User: The target is a Cro/CI family transcriptional regulator from Betaproteobacteria, possibly just one domain: MVRSHLVELMRRHYLKATELARLANVNRSTVAALTRDRATRVDLSALERICTVLGCGLGDLLEIVPDEPRQNDNPPTARAT

The starting antibody Fv is: VH: EVKLLESGPGLVAPSESLSITCTISGFSVTDNAISWIRQPPGKGLEWLGVINIFGSTYFNSLFKSRLSITRDNSKSQVFLEMDSLQTDDTAMYYCAKAYVREDNLYWGQGTSVTVSS VL: EIVMTQSPKFMSTSIGDRVNITCKATQNVYNDVTWYQQKPGQSPQALIFLASERNTGVPARFTGSGSGTDFTLTINNVKSEDLADYFCLQLDSLPHTFGSGTKLEIK

Modelled complex:
């Protein structure tokens, strides 16, 4: 899954979501979705503008993390041996 | 070397205004947020407010109506102003470089302000 | 705003003892809690960052633990130089808020 670090980055810069949205010229709903890890689609230009305001790379903002196993999911095949 | 040095009036009469200067060296005032904190005698610490690198300010709601934080980038200075002082505003006042990873938060030495007639 | 409830307010202990100081937040602050030591007549100095990361030069007998809402500073093998006030600070949300402090005396 993709995890957003936007909350941590905003704290580090003492930025509220409304201020970041204004400075980056993005919708407040885009910022809100990223702060709650609910974004499934984000405009690449919006991501670039957010990173520019925060002075960070895209990899600082977004991280691929391992999914948790689902309750009824089978374990990975390699571990089932 | 990172340094923050507070300079204030020492003694202020009730109902007057307070102005404290934080003079900064070893880092840029535009690259780091600066917080203001106070400690009344024999009491705990109170966070007053912050100015972020973009110049926006945020204040503790208990003090919001009386506080102003500004900066002068060319002098490497941040200013705290507080209106309508009363005796319970007597405290040690600190500026601090906001939240820095493993190097500590860098607090100034503080400046004592006494509100008395 | 987030309230940090710190306890105990006062503690008297003996050299060599183990001391626990707690802070409880009124809402999730993740791991964004810093513990400070303030020796008499000095400015506060950070001991522990991000709930559990020891600052450079801080003795290993100081440890931090917890996440979310419950945080603990532990002092193992208390020494006479540990006489100080201790407090937590949450850095998750504005306004930042301090715990009320713990005065540690050494018997």
């Amino acid at each position: 899954m993709v995890r957003s670090h936007l909350v941590e980055l905003m704290r580090r810069h003492y930025l509220k979501a409304t201020e970041l949205a204004r400075l980056a010229n993005v919708n407040r709903s885009t910022v809100a979705a990223l702060t709650r890890d609910r974004a499934t689609r984000v405009d690449l230009s919006a991501l670039e503008r957010i990173c520019t305001v925060l002075g960070c790379g895209l990899g600082d903002l977004l991280e691929i993390v391992p999914d948790e196993p689902r309750q009824n999911d089978n374990p990975p095949t390699a571990r089932a041996t | 070397e990172v340094k923050l040095l507070e300079s204030g009036p020492g003694l202020v009469a009730p109902s007057e205004s307070l102005s404290i200067t934080c003079t900064i060296s070893g880092f840029s005032v535009t690259d780091n947020a600066i917080s203001w904190i106070r400690q009344p005698p024999g009491k705990g610490l109170e966070w007053l407010g912050v100015i972020n690198i973009f110049g926006s300010t945020y204040f503790n709601s208990l003090f919001k109506s009386r506080l102003s934080i500004t900066r002068d980038n060319s002098k490497s200075q941040v200013f705290l102003e507080m209106d309508s002082l009363q005796t319970d505003d007597t405290a040690m006042y600190y500026c601090a470089k906001a939240y820095v990873r493993e190097d500590n938060l860098y607090w100034g030495q503080g400046t004592s302000v006494t509100v008395s007639s | 705003e987030i309230v940090m409830t710190q306890s105990p307010k006062f503690m008297s202990t003996s050299i060599g003892d183990r001391v626990n100081i707690t802070c409880k937040a009124t809402q999730n602050v993740y791991n964004d809690v810093t513990w400070y030591q303030q020796k008499p007549g000095q400015s506060p100095q950070a001991l522990i960052f991000l709930a559990s990361e020891r600052n450079t030069g801080v003795p290993a007998r100081f440890t931090g633990s917890g996440s979310g809402t419950d945080f603990t500073l532990t002092i193992n093998n208390v020494k006479s130089e540990d006489l100080a006030d201790y407090f937590c600070l949450q850095l998750d949300s504005l306004p930042h808020t301090f715990g009320s402090g713990t005065k540690l005396e050494i018997k």

Where does it sit?

Reply: Around target Y14, a loop residue surrounded by VH A33, V50, N52 and A98 and VL L94 and H96. VH S56 and Y58 hydrogen-bond to target E19, VH F54 lies against target L15, L23 and V53, and VL D32 and D92 form salt bridges with target R11.

All structures and mutation effects here are computed, not measured. Numbering is sequential along each chain, and residues without a VH or VL label are the target's. The starting Fv is the first reference, meaning the best design so far.

User: Is VH N52G with VL V33L predicted to weaken binding?

Reply: Yes, it is. VH N52, in CDR-H2, rests against Y14 and hydrogen-bonds to its backbone, which glycine has no side chain to do. VL V33 has no stable contact. The mutant cannot be placed reliably, so losing the asparagine is only the likelier cause.

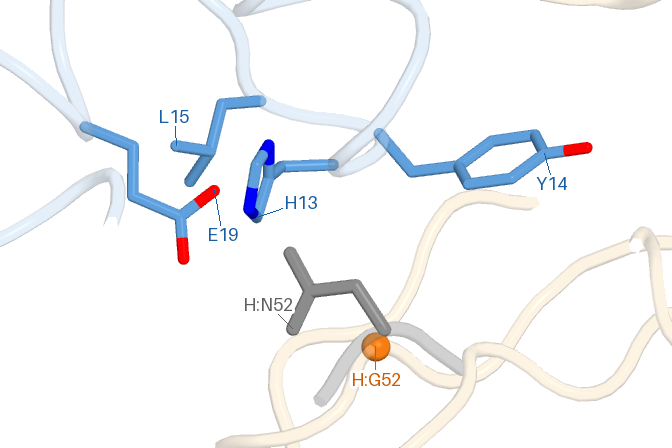
VH N52G near target H13, Y14, L15 and E19, with the old side chain gray, the new orange and the target blue. In every panel, a dashed line is a polar contact in that particular model; only those that persist from model to model count as bonds in the text.

User: Would VL D32I with VL L94R be preferred for engaging the target?

Reply: No, the reference is predicted to bind better. Isoleucine cannot replace the salt bridge from VL D32 to R11, and arginine puts a charge where VL L94 meets the Y14 ring. Either could hurt, and there is no dependable pose to inspect.

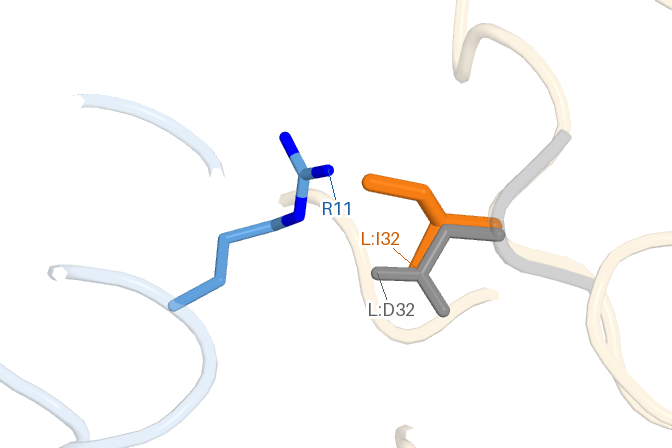
VL D32I beside target R11.

User: Quick q: do VH N52G, VH S56N and VL L94F improve predicted binding?

Reply: No, it drops. The mutations touch the VH N52 bond to Y14, the VH S56 bond to E19 and the VL L94 contact with Y14. The mutant's placement is uncertain, and their effects cannot be separated.

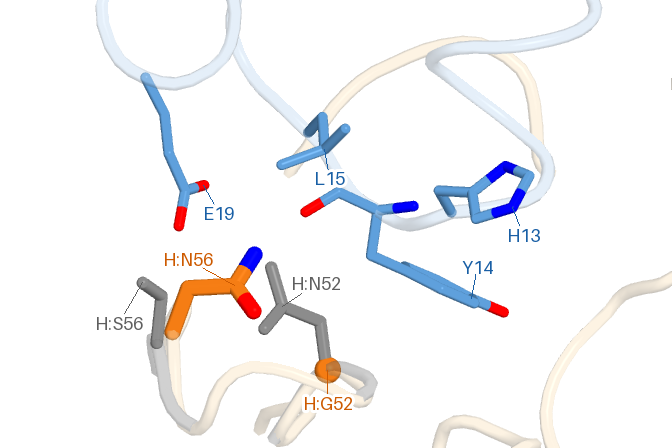
VH S56N and N52G near target H13, Y14, L15 and E19.

User: Does VH N52S with VL Y30F weaken the modelled binding?

Reply: Yes, and again no trustworthy pose emerges. VL Y30 makes no lasting contact, so suspicion falls on VH 52. Serine can form hydrogen bonds, but may be too short to reach the Y14 backbone and cover the residue as asparagine does.

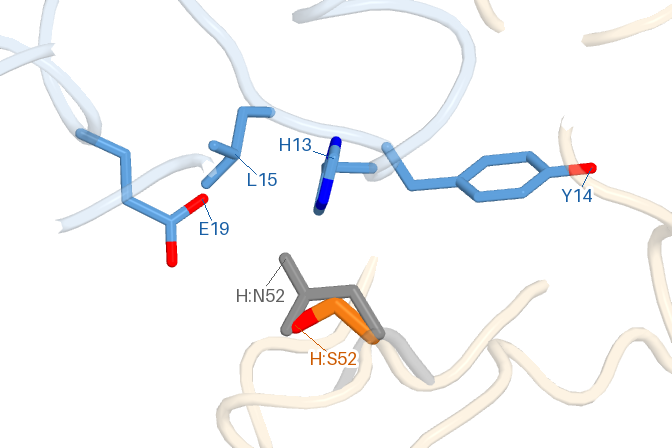
VH N52S near target H13, Y14, L15 and E19.

User: Would VH V50L with VL D92P be favored over the reference?

Reply: No, the predictions favor the reference and leave the mutant's position unresolved. Leucine may crowd Y14 where VH V50 fits against it. Proline removes the VL D92 salt bridge to R11 and could also distort CDR-L3.

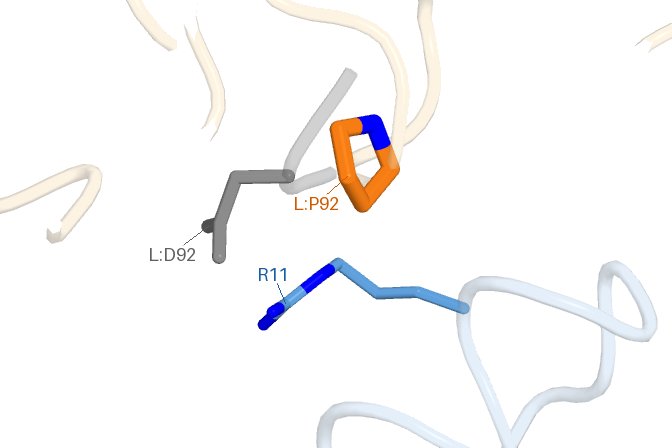
VL D92P beside target R11.

User: Do VH L105F and VL D92E together make it bind better?

Reply: Yes, predicted binding goes up, and this becomes the reference. VL E92 keeps the R11 salt bridge and, being longer, also reaches R79 near the C-terminus. VH F105 grazes Y14, where leucine had no stable contact.

CDR-H3 also engages: VH V100 settles against H13, VH R101 pairs with D60, and VH D103 pairs with R12. This wider, charge-matched interface plausibly explains the gain, though neither mutation can be credited alone.

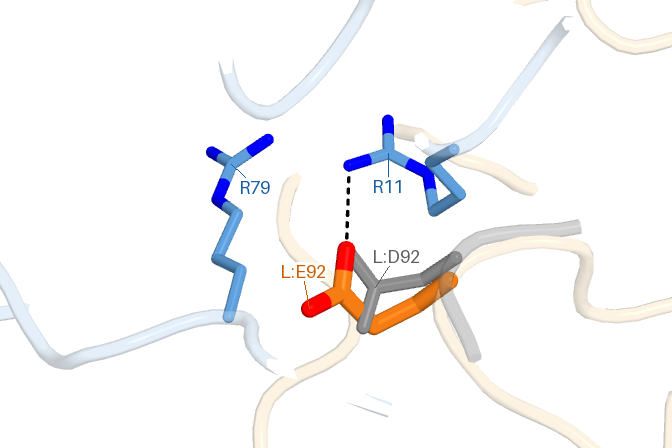
VL D92E with target R11 and R79.

User: Does VH S35A with VL L94F weaken binding?

Reply: Yes, in the prediction it does. VH S35 loses its marginal touch on Y14, while VL F94 still lies against that ring. Elsewhere, VL Y30, D32 and E92 all let go of R79. The bulkier phenylalanine may nudge VL, but that is conjecture.

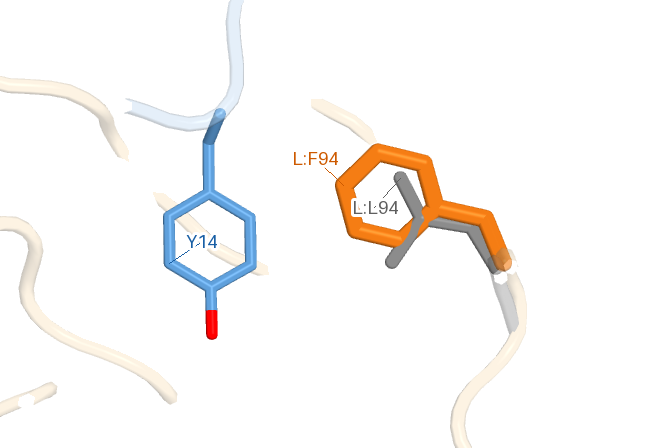
VL L94F against target Y14.

User: Would VH S56T be preferred over the reference?

Reply: Yes, it is predicted to bind better and is carried forward. Threonine keeps the hydrogen bond to E19 and adds a methyl group. Around it, CDR-H2 resettles: VH N52 also bonds to E19, and VH I53 meets L15 and L23 as VH F54 leaves L15 and V53. This single mutation earns the credit, perhaps because a branched side chain steadies the loop.

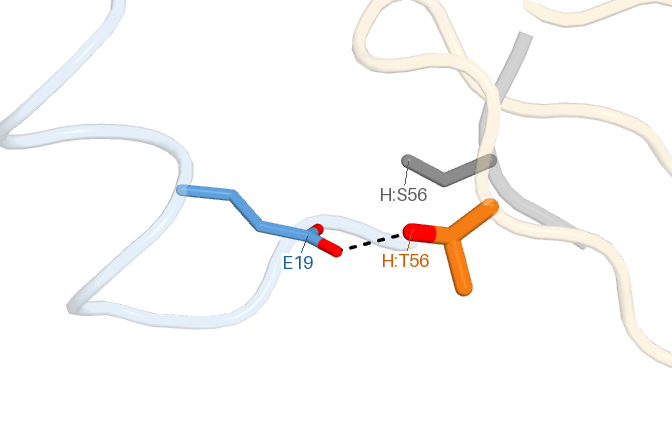
VH S56T beside target E19.

User: What about VH A33Y, VH A98T and VL H96V: does predicted binding improve?

Reply: No, it is far worse, with no reliable pose. All three positions border Y14. Tyrosine and threonine add bulk where alanines left room, and valine cannot make the hydrogen bond that VL H96 does. Together they probably spoil the pocket for the Y14 ring.

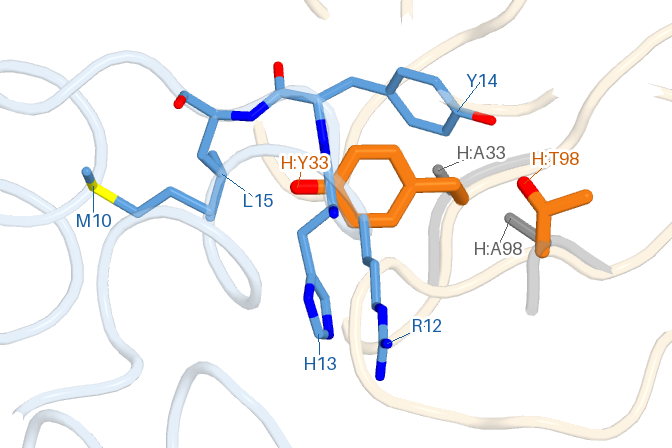
VH A33Y and A98T near target M10, R12, H13, Y14 and L15.

User: Is VH A98S with VL Y30G expected to weaken binding?

Reply: No, it is expected to strengthen it, and both mutations join the reference. VH S98 stays small and brushes R12 as well as Y14. VL 30 has no persistent contact in either the preceding reference or the mutant. Such faint changes do not really explain the gain.

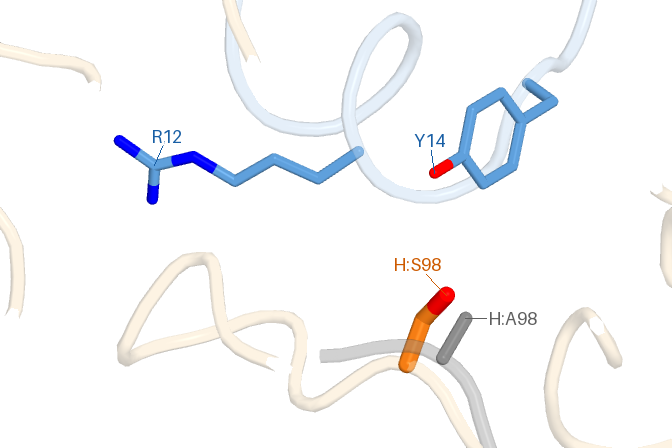
VH A98S near target R12 and Y14.

User: Would VH V29P, VH N104S and VL D32S together be preferred?

Reply: Yes, this mutant is predicted to bind better and takes over as the reference. VL S32 trades the R11 salt bridge for a hydrogen bond, so a charge seems unnecessary here, though a polar group may still matter. VH V100 gains contact with R12. VH 29 and 104 stay off the target and could act through loop shape, but no mutation is isolated.

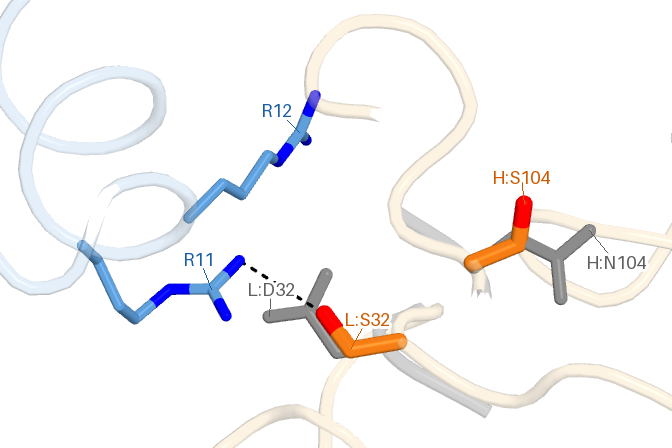
VL D32S and VH N104S near target R11 and R12.

User: Quick q: does VH I34V with VH Y99D improve binding?

Reply: No, predicted binding stays about the same, so the reference stands. Neither position holds a contact before or after, which may be why even swapping an aromatic ring for an acid is tolerated.

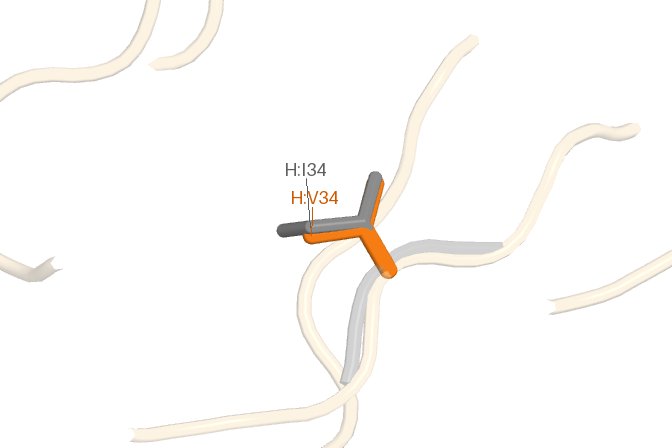
VH I34V, with no target residue close enough to draw.

User: Do VH R101I, VH F105H and VL L91R weaken the computed binding?

Reply: Yes, greatly, and the mutant cannot be positioned with confidence. Isoleucine cannot form the VH R101 salt bridge to D60. VL L91 bonds to R11 through its backbone, so arginine there brings like charges together. VH F105 only skims Y14, making the two charge changes the likelier causes.

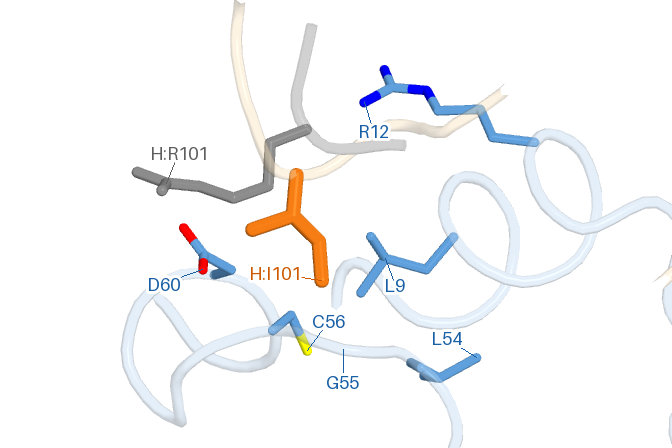
VH R101I near target L9, R12, L54, G55, C56 and D60.

User: Would VH I53S, Y58W and D103G together be favored over the reference?

Reply: No, the reference is predicted to bind far better. VH S53 gives up the nonpolar contact with L15 and L23, and VH G103 loses the salt bridges to R11 and R12. VH W58 still leans on Y14, as the tyrosine did.

The pose shifts, breaking the bonds from VH V100 to R12, VH R101 to D60 and VL S32 to R11. New contacts from VH F54 to L15 and VH T56 to K16 apparently do not compensate.

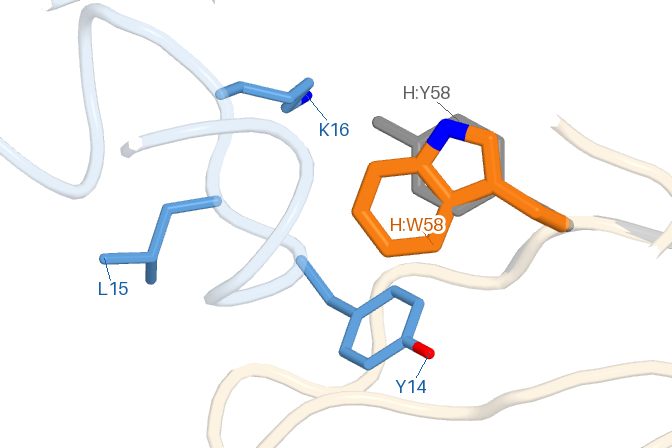
VH Y58W near target Y14, L15 and K16.

User: Does VH T56K with VH R101K make it bind better?

Reply: No, predicted binding is much worse. Despite its favorable charge, VH K56 hardly reaches E19. VH N52 loses E19 too, and VH F54 returns to L15 and V53 as VH I53 withdraws, undoing the rearrangement seen with threonine. VH K101 loses D60 and merely brushes R12. At both positions, shape and bonding geometry seem to matter beyond charge.

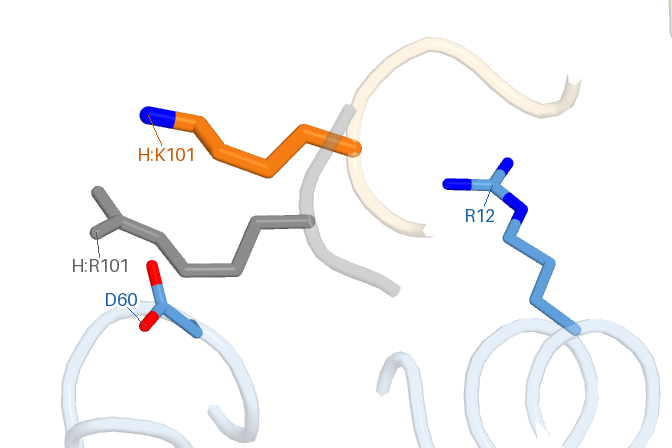
VH R101K with target R12 and D60.

User: Does VH I34V alone weaken binding?

Reply: No, predicted binding looks unaffected, and the reference is unchanged. Neither isoleucine nor valine engages the target. This also suggests that VH Y99D was close to neutral in the earlier pair.

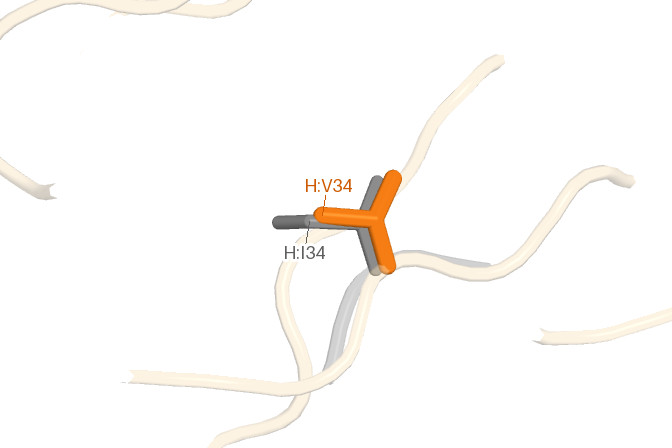
VH I34V, with no target residue near enough to show.

User: Would VH S35N, F54S and V100L together be preferred?

Reply: No, the reference comes out ahead in the predictions. VH N35 turns a slight touch on Y14 into a hydrogen bond and closer contact, and VH S54 bonds to E19. However, the VH F54 ring no longer covers E19, R22 and L23. VH L100 keeps H13 and the backbone bond to R12, but no longer nestles against R12. The lost packing may outweigh the added hydrogen bonds.

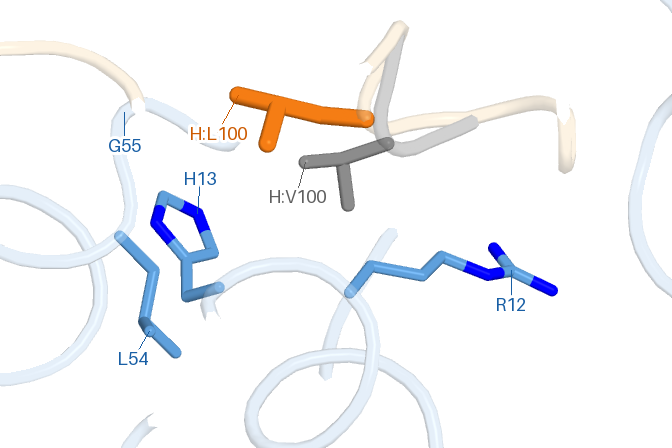
VH V100L near target R12, H13, L54 and G55.

User: Quick q: do VH N52Y, Y58F and S98G raise predicted binding?

Reply: No, it falls sharply, and the Fv adopts a different pose. VH Y52 lies against H13, without the asparagine's bonds to Y14 and E19. VH F58 moves from Y14 to L23 and V53, and VH G98 retains only a faint touch on Y14. Every replacement of VH N52 fares worse, though always alongside other mutations.

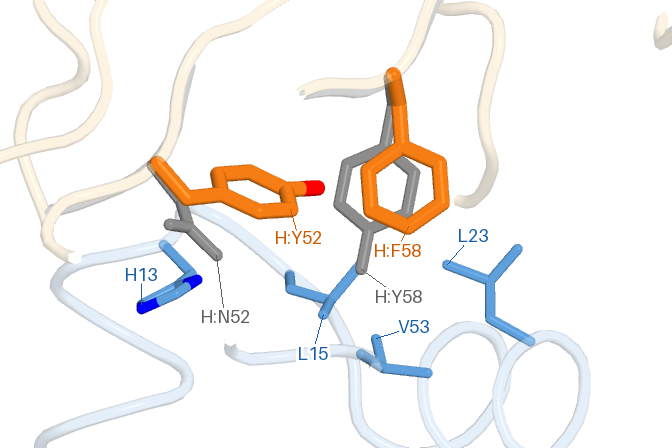
VH N52Y and Y58F near target H13, L15, L23 and V53.

User: Which design is best overall?

Reply: The one carrying VH V29P, S56T, A98S, N104S and L105F with VL Y30G, D32S and D92E. It has a confidently modelled interface and is predicted to bind far better than the start.

Its sequence is: VH: EVKLLESGPGLVAPSESLSITCTISGFSPTDNAISWIRQPPGKGLEWLGVINIFGTTYFNSLFKSRLSITRDNSKSQVFLEMDSLQTDDTAMYYCAKSYVREDSFYWGQGTSVTVSS VL: EIVMTQSPKFMSTSIGDRVNITCKATQNVGNSVTWYQQKPGQSPQALIFLASERNTGVPARFTGSGSGTDFTLTINNVKSEDLADYFCLQLESLPHTFGSGTKLEIK

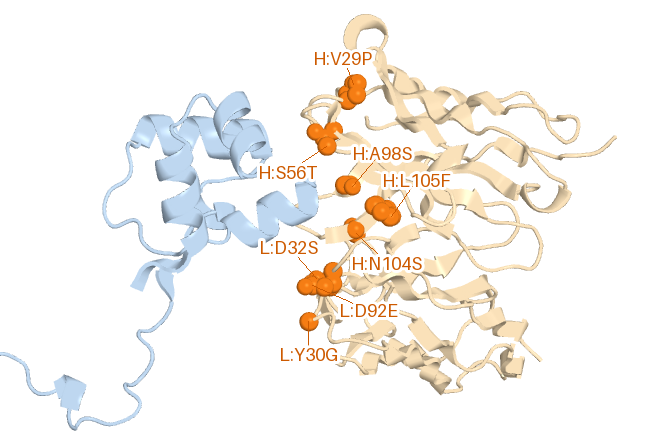
The whole final complex, with the target pale blue, the binder pale orange and side chains that differ from the start as orange spheres.

User: So what does this target want from a binder?

Reply: The predictions favor a snug pocket for Y14, with small VH A33, nonpolar VH V50 and VL L94, aromatic VH Y58, and hydrogen bonds from VH N52 and VL H96. Beside it, they favor threonine at VH 56 for E19, and hydrophobic VH I53 and F54 over the L15, R22 and L23 patch.

On the charged side, they favor arginine at VH 101 for D60, an acid at VH 103 for R11 and R12, and valine at VH 100 against R12 and H13. A small polar residue at VL 32 and the VL L91 backbone also hold R11. R79 is absent from the final site, so it looks like an unreliable anchor.

They lean against replacing VH N52, adding bulk around Y14, putting positive charge near R11, using lysine at VH 56 or 101, and trading hydrophobic cover for serine. Most of these lessons come from combined mutations, so they are less certain than the predicted gain from VH S56T.